The target is a glutathione S-transferase domain protein from Actinomycetes, and the sequence used here may cover only one of its domains.

Target sequence: MEKIWHIADDADLAVARETGMYRMSTRGVTLESAGFVHCSYDHQVEDVAKALFAEDSDGLVVLVLDPDVLRSCGLTIRDEAESSSAGGEVYPHVYGPIPMDAVVAVRPAGFVDGEFVVGPPA

The site is made mostly of loops, with contributions from helices and strands. It combines an acidic stretch, an exposed run of backbone and a largely hydrophobic patch. The binder is an antibody Fv, numbered sequentially along each of its heavy and light chains.

Starting design: VH: EVQLVQSGAEVKKPGASVKVSCKASGYTYTSRWVHWVRQAPGQGLEWIGGINPKDGYAKYRQKFQGRVTMTADTSTSTVYMELSSLRSEDTAVYYCARKQRLSIEFGYLLAVTVWGQGTLVTVSS VL: DVQVTQSPSSLSASVGDRVTITCRSSQSLTGFFGFIRFSWYLHKPGKAPQLLIYEASNRASGVPDRFSGSGSGTDFTLTISSLQPEDFATYYCMQDLYSPWTFGQGTKVEIK

A model of the two together, with the target as the first chain:
């Protein structure tokens, strides 16, 4: 199964490590309000980062998620368009809180010269 | 509270250059961009470009490409905009501006809330 | 560049009047995750622009509730329900989804 990626705030990750569950849809938006966690595949992550985080990029990490573990915990993963105007590209949405056991790597991330850079696993 | 304080008014001749400063206070150094917007007399607002002060990466509106340079000095929390080969059409008030996080339903997003006081640049013979 | 067309370019009104200003974008301003990258500003001579409305409909802190914004996609409206003496100013809409940022040409609201 192709791994799926989630761009997270390191403070939200710290809370998730204490509670065992990650509960953000994206930085600044709760799972409760959105109903799912916004994720991306490897080839999509740079465009998402540029659209949302280029002007506020301190404290970013990438969570690499195992979809088999997510499904084994009862979570639904759907490939869905973001909106009617999104050009039809679909993104993986995880319907529910992410157990930390499904996070197979945490990778530091940020911007260098306008490009999103994902570092090696910490 | 975040504030942006700009350098004072300038009078320049055509063909000269001007360098306007924008000093930030009330926050720690971050990668949050500083943008520049101008307003010529009788005209609307016009975006010039922006800079990420952390790494110095800048983007410019195409019509200013080649004439504008934005730089940052992290030790003084100051960004600069230099406009060269000035023409009378460059007479304007120049503003620096910055986004902040604002609340939305169950979250936040960025919007431009902080503006410098403006710097009048007059280009005349 | 994304075109943002604002109307009217000016209007005359009295204190207490309801005022409506519109902007139309040449492209949808709904970005990733459904965020609307559209805002309204108030600008008075000698002052910096002041944010009134962000994400099409959210009032900025300290902005009176007589100001409201609406719209999505390409069509947006600013409404002042009962104009006050301090509201005589020039109003601008702005999009920051696409580079370069683009502003409407402005609407000057003048005393009748």
């Amino acid at each position: 199964m192709e791994k799926i990626w989630h761009i997270a705030d390191d403070a939200d990750l710290a809370v998730a490590r204490e509670t065992g569950m990650y509960r953000m849809s994206t930085r600044g938006v709760t799972l409760e309000s959105a109903g799912f966690v916004h994720c991306s595949y490897d080839h999509q992550v740079e465009d998402v980062a540029k659209a949302l985080f280029a002007e506020d990029s301190d404290g970013l990490v990438v969570l690499v998620l195992d979809p088999d573990v997510l499904r084994s915990c009862g979570l639904t993963i759907r490939d869905e368009a973001e909106s009617s105007s999104a050009g039809g590209e679909v993104y993986p949405h995880v319907y529910g809180p992410i157990p930390m056991d499904a996070v197979v790597a945490v990778r530091p991330a940020g911007f260098v010269d306008g490009e999103f850079v994902v570092g090696p696993p910490a | 509270e975040v504030q942006l304080v700009q350098s004072g008014a300038e009078v320049k001749k055509p063909g000269a250059s001007v360098k306007v400063s924008c000093k930030a206070s009330g926050y720690t150094y971050t990668s949050r961009w500083v943008h520049w917007v101008r307003q010529a007399p009788g005209q609307g607002l016009e975006w010039i470009g922006g800079i990420n002060p952390k790494d110095g990466y800048a983007k410019y509106r195409q019509k200013f490409q080649g004439r504008v340079t934005m730089t940052a000095d992290t030790s003084t929390s100051t960004v600069y905009m230099e406009l060269s080969s000035l023409r009378s059409e460059d007479t304007a008030v120049y503003y620096c501006a910055r986004k902040q996080r604002l609340s939305i339903e169950f979250g936040y997003l960025l919007a431009v809330t902080v503006w410098g006081q403006g710097t009048l640049v007059t280009v005349s013979s | 560049d994304v075109q943002v067309t604002q109307s009217p370019s000016s209007l005359s009104a009295s204190v207490g009047d309801r005022v409506t200003i519109t902007c139309r974008s040449s492209q949808s301003l709904t970005g990733f995750f459904g965020f609307i990258r559209f805002s309204w500003y108030l600008h008075k001579p000698g002052k910096a622009p002041q944010l009134l409305i962000y994400e099409a409909s959210n009032r900025a802190s300290g902005v009176p509730d007589r100001f409201s914004g609406s719209g999505s996609g390409t069509d947006f409206t600013l409404t002042i329900s009962s104009l006050q003496p301090e509201d005589f100013a020039t109003y601008y809409c702005m999009q920051d989804l696409y580079s370069p940022w683009t502003f409407g040409q402005g609407t000057k609201v003048e005393i009748k």

The structures are predictions, and every binding outcome is inferred from them without any measurement.

At the start, the heavy chain meets the acidic stretch: its R32 and R101 form salt bridges with target D56, its K54 with target D58, and its K99 with target E55. The CDR-H3 loop pairs its backbone with that of target G28 and T30. From CDR-L1, light F32, F33 and F35 cover the patch around target L52. Each trial is compared with its parent, the best design up to that point.

## Trial 1: heavy 107

Changing G to E at position 107 of the heavy chain is predicted to impair binding. The glycine lies in CDR-H3, just grazing target G28 and V29, between residues that hydrogen-bond to the target backbone. The variant cannot be placed reliably on the target, so the glutamate's contacts are unknown. A side chain here may disturb the close approach of the backbones. The parent is kept.

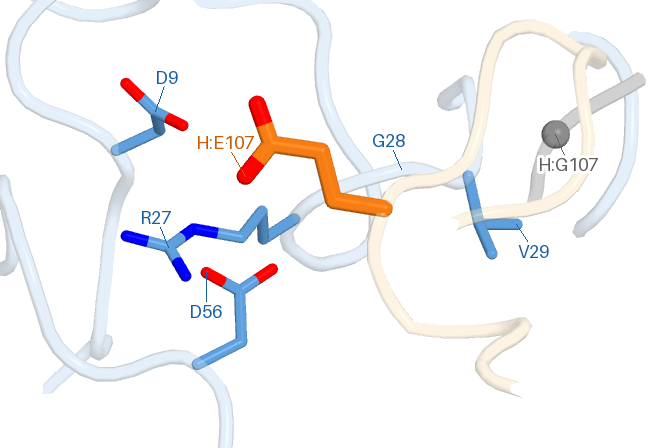
Heavy G to E at position 107, with the variant laid onto the parent's pose near target R27, G28 and V29; in close-ups the old side chain is gray, the new one orange and target residues blue. These views use one predicted model apiece and draw its polar contacts as dashes; the text counts only contacts that most of the models share.

## Trial 2: light 33

In the light chain, F to Y at position 33 is predicted to improve binding. Both rings rest against target T26, H38, L52 and E82. Elsewhere, light F32 picks up contact with target S84, while heavy K99 loses its packing against target E55. A hydroxyl may suit the partly polar surroundings, but no new hydrogen bond appears, and the contacts do not clearly explain the gain. This variant becomes the parent.

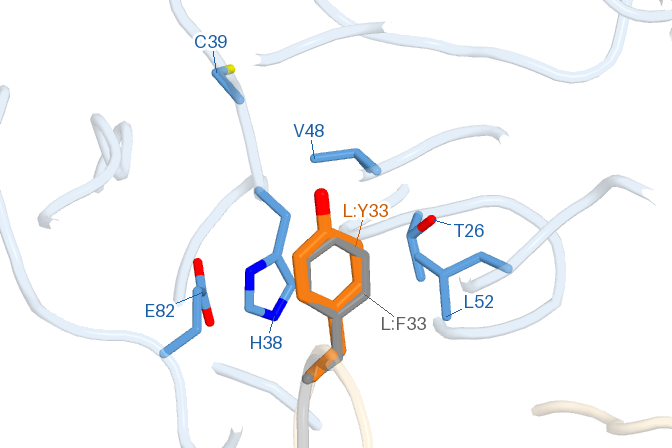
Light F to Y at position 33, among target T26, H38, L52 and E82.

## Trial 3: light 32

With F to N at position 32 of the light chain, the modelled interaction gets much weaker. The phenylalanine lies against target V48, A51, L52, S84 and Y91, and its backbone hydrogen-bonds to that serine. Asparagine holds no lasting contact with the target. A short, polar amide is probably a poor replacement for a ring covering nonpolar helical side chains. The change is dropped.

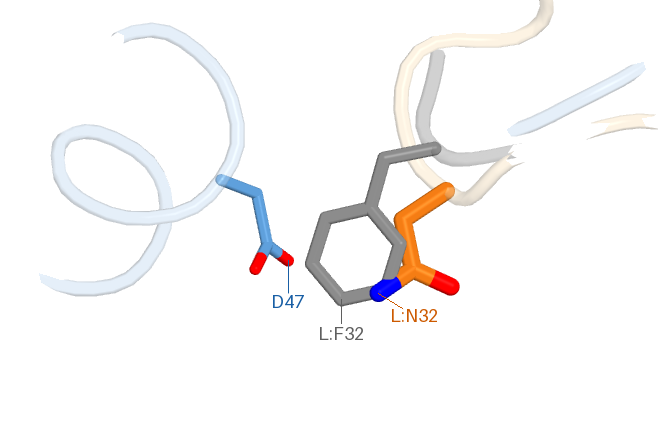
Light F to N at position 32, with the parent laid onto the new pose and target D47 drawn.

## Trial 4: heavy 30 and light 33

This trial combines T to Y at position 30 of the heavy chain with Y to S at position 33 of the light, and predicted affinity is far lower. In CDR-H1, heavy T30 only brushes target D58, whereas the new tyrosine hydrogen-bonds to it through its backbone. Light S33 gives up the ring's packing and keeps just faint contact with target H38 and E82. Its neighbors also adjust: light F35 loses target L52, and light F32 trades target S84 for H38. The missing ring seems the likelier cause, though neither change is tested alone. Both are discarded.

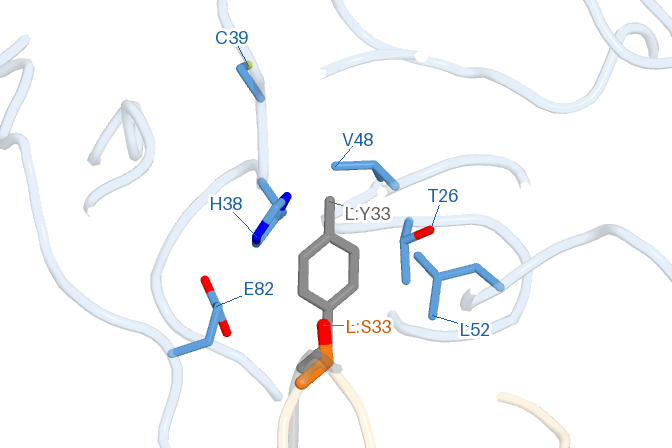
Light Y to S at position 33, with target T26, H38, L52 and E82.

## Trial 5: heavy 106

The change of F to Q at position 106 of the heavy chain is predicted to be harmless, with no clear benefit. This CDR-H3 phenylalanine leans on target T30 and S33 and shares a backbone hydrogen bond with the threonine. Glutamine merely skims target G28, T30 and S33, while heavy K99 regains its packing against target E55. The ring therefore seems dispensable, although the recovered contact may offset some loss. The parent stands.

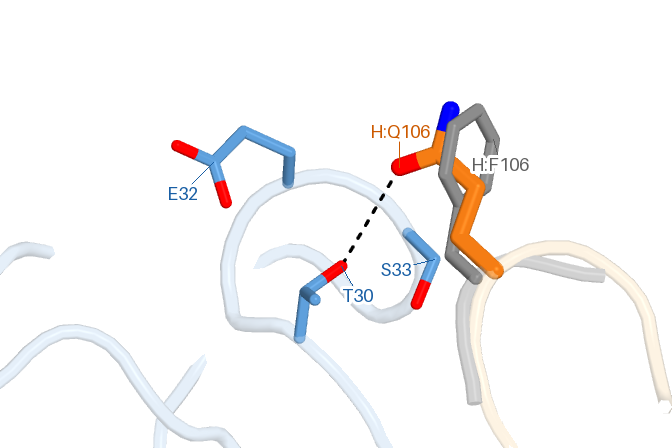
Heavy F to Q at position 106, beside target T30, E32 and S33.

## Trial 6: heavy 106

At the same place in the heavy chain, F to G at position 106 is predicted to boost binding. Glycine loses the ring's contacts with target T30 and S33 but, unlike glutamine, preserves the backbone pairing with target T30. Light F32 also loses its backbone hydrogen bond to target S84. Since contacts are only lost, they do not account for the result. One possibility is that glycine lets the loop meet the target backbone with less strain. The change is carried forward.

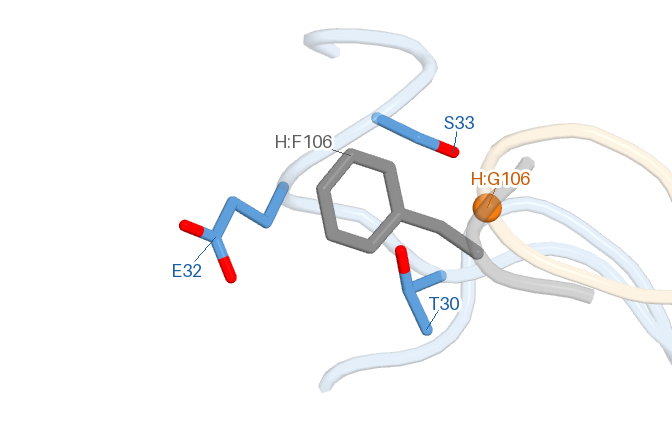
Heavy F to G at position 106, next to target T30, E32 and S33.

## Trial 7: heavy 107

In the heavy chain, G to A at position 107 is predicted to diminish binding sharply. The glycine's slight contact with target G28 and V29 disappears, and alanine makes no steady contact of its own. New packing of heavy R101 against target R27 and a backbone hydrogen bond from light G31 to target S84 do not compensate. As both alanine and glutamate fare badly, this position probably needs glycine's small size or backbone freedom. The glycine stays.

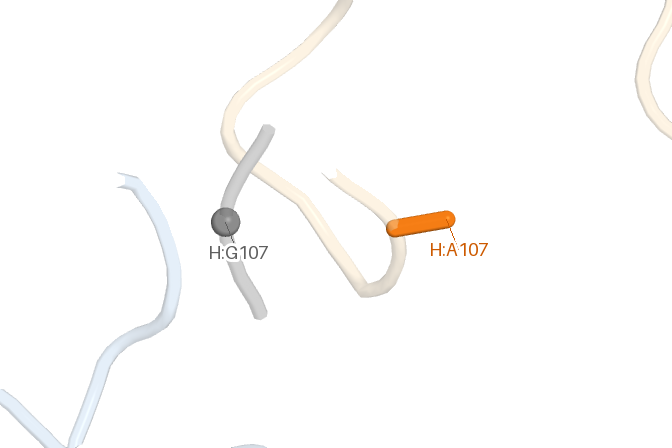
Heavy G to A at position 107, with the parent laid onto the new pose and no target residue near enough to draw.

## Trial 8: heavy 113 and light 32

When T to S at position 113 of the heavy chain accompanies F to L at position 32 of the light, the modelled interaction gets stronger. Heavy position 113, in CDR-H3, has no persistent target contact with either residue. Light L32 retains the phenylalanine's contacts with target V48, A51, L52 and Y91 and also reaches target E82. Heavy W33 gains a backbone pairing with target E55, while light G34 loses a backbone hydrogen bond to target S83. Branched leucine may fit the patch better than a flat ring, but an indirect effect of the serine cannot be excluded. Both changes enter the parent.

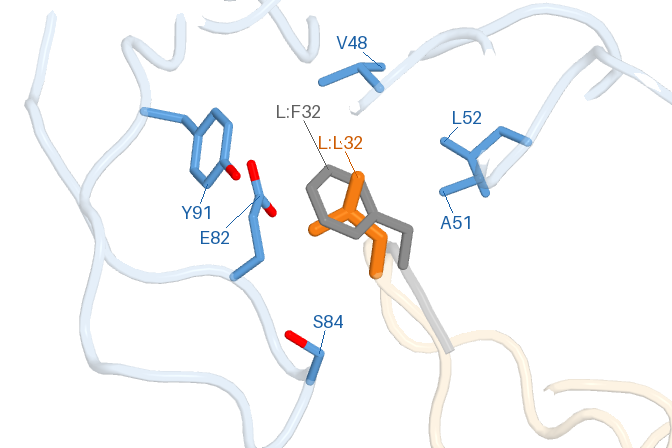
Light F to L at position 32, among target V48, A51, L52, E82 and Y91.

## Trial 9: heavy 101 and light 32

Together, R to E at position 101 of the heavy chain and L to K at position 32 of the light are predicted to be very harmful. In the parent, heavy R101 of CDR-H3 forms salt bridges with target D9 and D56, despite lying near the positive target R27, and light L32 covers the hydrophobic patch. The variant yields no trustworthy bound arrangement. Glutamate would plausibly repel the aspartates, and lysine would bring charge onto a nonpolar surface, but their effects cannot be separated. Neither is kept.

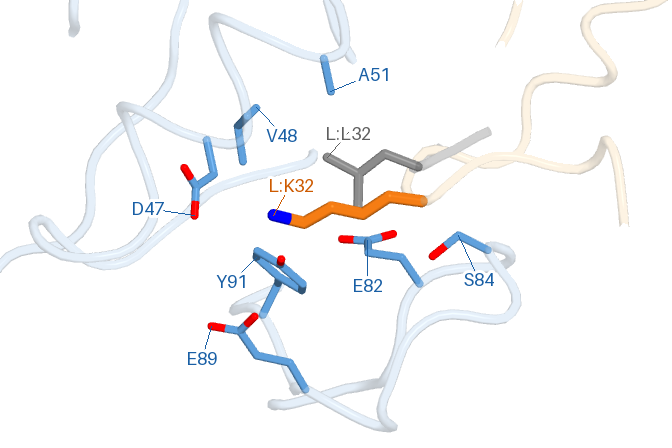
Light L to K at position 32, with the variant laid onto the parent's pose near target V48, A51, E82 and Y91.

## Trial 10: light 32

After a change of L to R at position 32 of the light chain, predicted affinity is lower. Like leucine, arginine lies against target V48, A51 and L52. It replaces the packing against target E82 with a salt bridge, and that against target Y91 with a hydrogen bond. These look attractive, but may not repay the cost of drawing a charged group partly out of water. Leucine remains.

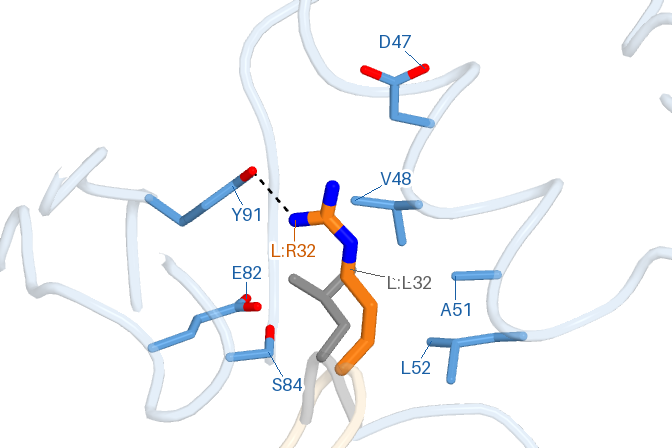
Light L to R at position 32, with target V48, A51, L52, E82 and Y91.

## Trial 11: heavy 105

Changing E to H at position 105 of the heavy chain leaves predicted affinity about the same. Either side chain makes only glancing contact with target S33, and elsewhere heavy R32 adds packing against target D56. This CDR-H3 position appears too peripheral for the lost charge to matter. The parent is retained.

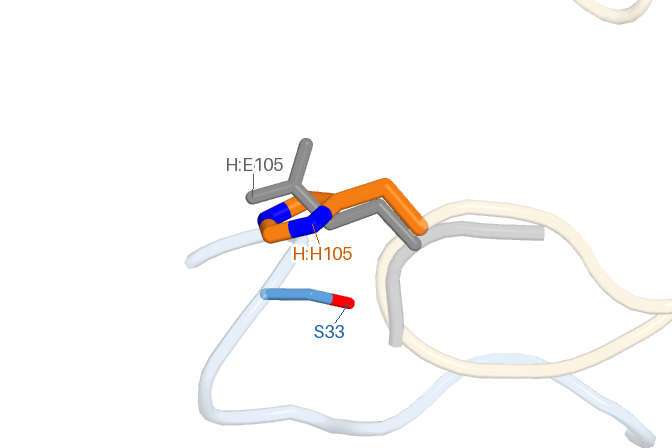
Heavy E to H at position 105, near target S33.

## Trial 12: light 31

In the light chain, G to P at position 31 is predicted to impair binding. Glycine brushes target S84, and proline is similarly loose against target E82 and S83. Light Y33 gains a backbone hydrogen bond to target E82, but light L32 loses contact with target A51. Proline's rigidity may reshape CDR-L1 enough to partly unseat the leucine. The change is not adopted.

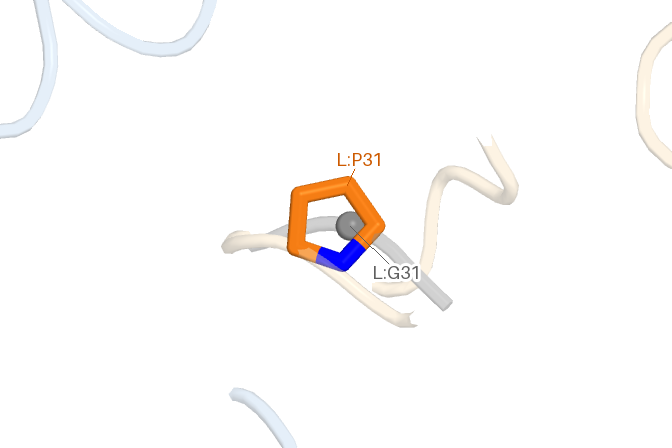
Light G to P at position 31, with no target residue close enough to show.

## Trial 13: heavy 108

With Y to Q at position 108 of the heavy chain, the modelled interaction is essentially unchanged. The ring's packing against target G28 goes, but the backbone hydrogen bond to that residue survives. Heavy R32, H35 and R101 add packing against target D56, E55 and R27, respectively. This CDR-H3 position seems to contribute mainly through its backbone. The parent keeps its tyrosine.

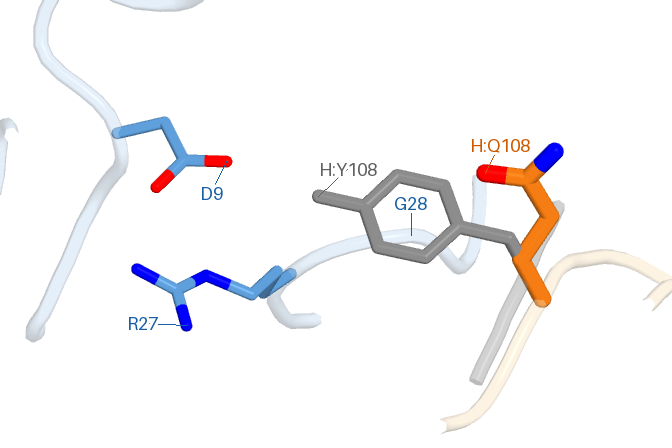
Heavy Y to Q at position 108, beside target D9, R27 and G28.

## Trial 14: light 33

The reversal of Y to F at position 33 of the light chain is predicted to diminish binding. Phenylalanine keeps the contacts with target T26, H38, L52 and E82 and even adds target V48, while heavy W33 loses its backbone pairing with target E55. The local contacts again offer no clear explanation, but the preference for tyrosine agrees with trial 2 in a different background. Tyrosine is retained.

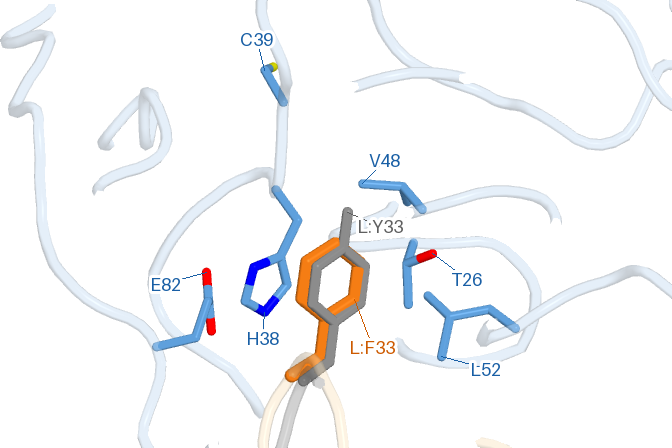
Light Y to F at position 33, among target T26, H38, V48, L52 and E82.

## What the target wants

The best design is the variant from trial 8, which differs from the start by heavy G106 and S113 and light L32 and Y33. Its predicted affinity is far higher than the starting design's, and its interface is modelled with confidence.

Final design: VH: EVQLVQSGAEVKKPGASVKVSCKASGYTYTSRWVHWVRQAPGQGLEWIGGINPKDGYAKYRQKFQGRVTMTADTSTSTVYMELSSLRSEDTAVYYCARKQRLSIEGGYLLAVSVWGQGTLVTVSS VL: DVQVTQSPSSLSASVGDRVTITCRSSQSLTGLYGFIRFSWYLHKPGKAPQLLIYEASNRASGVPDRFSGSGSGTDFTLTISSLQPEDFATYYCMQDLYSPWTFGQGTKVEIK

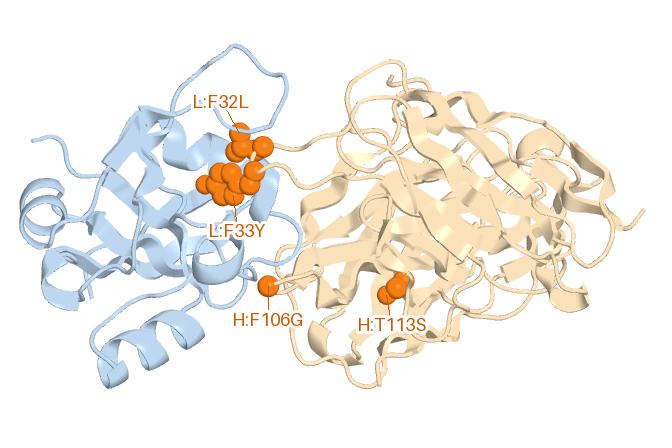
The whole final complex, with the target pale blue, the binder pale orange and the side chains that differ from the start as orange spheres.

Over the patch around target V48, A51 and L52, the predictions favor an uncharged, hydrophobic side chain at light position 32, with leucine in the best design, and an aromatic ring at light 33, preferably tyrosine. Light F35 completes this surface, and glycine is preferred to proline at light 31.

Along target G28 to T30, they favor backbone pairing over side-chain bulk, with glycine at heavy 106 and 107. Heavy 105 and 108 tolerate the replacements tried.

Facing target E55, D56 and D58, the modelled interface uses positive and hydrogen-bonding side chains: heavy S31, R32, W33, H35, K54, K99 and R101, none of which is tested alone. The predictions argue against polar or charged residues at light 32 and even a small side chain at heavy 107. Less certainly, since the evidence comes from paired changes, they also argue against removing the ring at light 33 or placing an acid at heavy 101.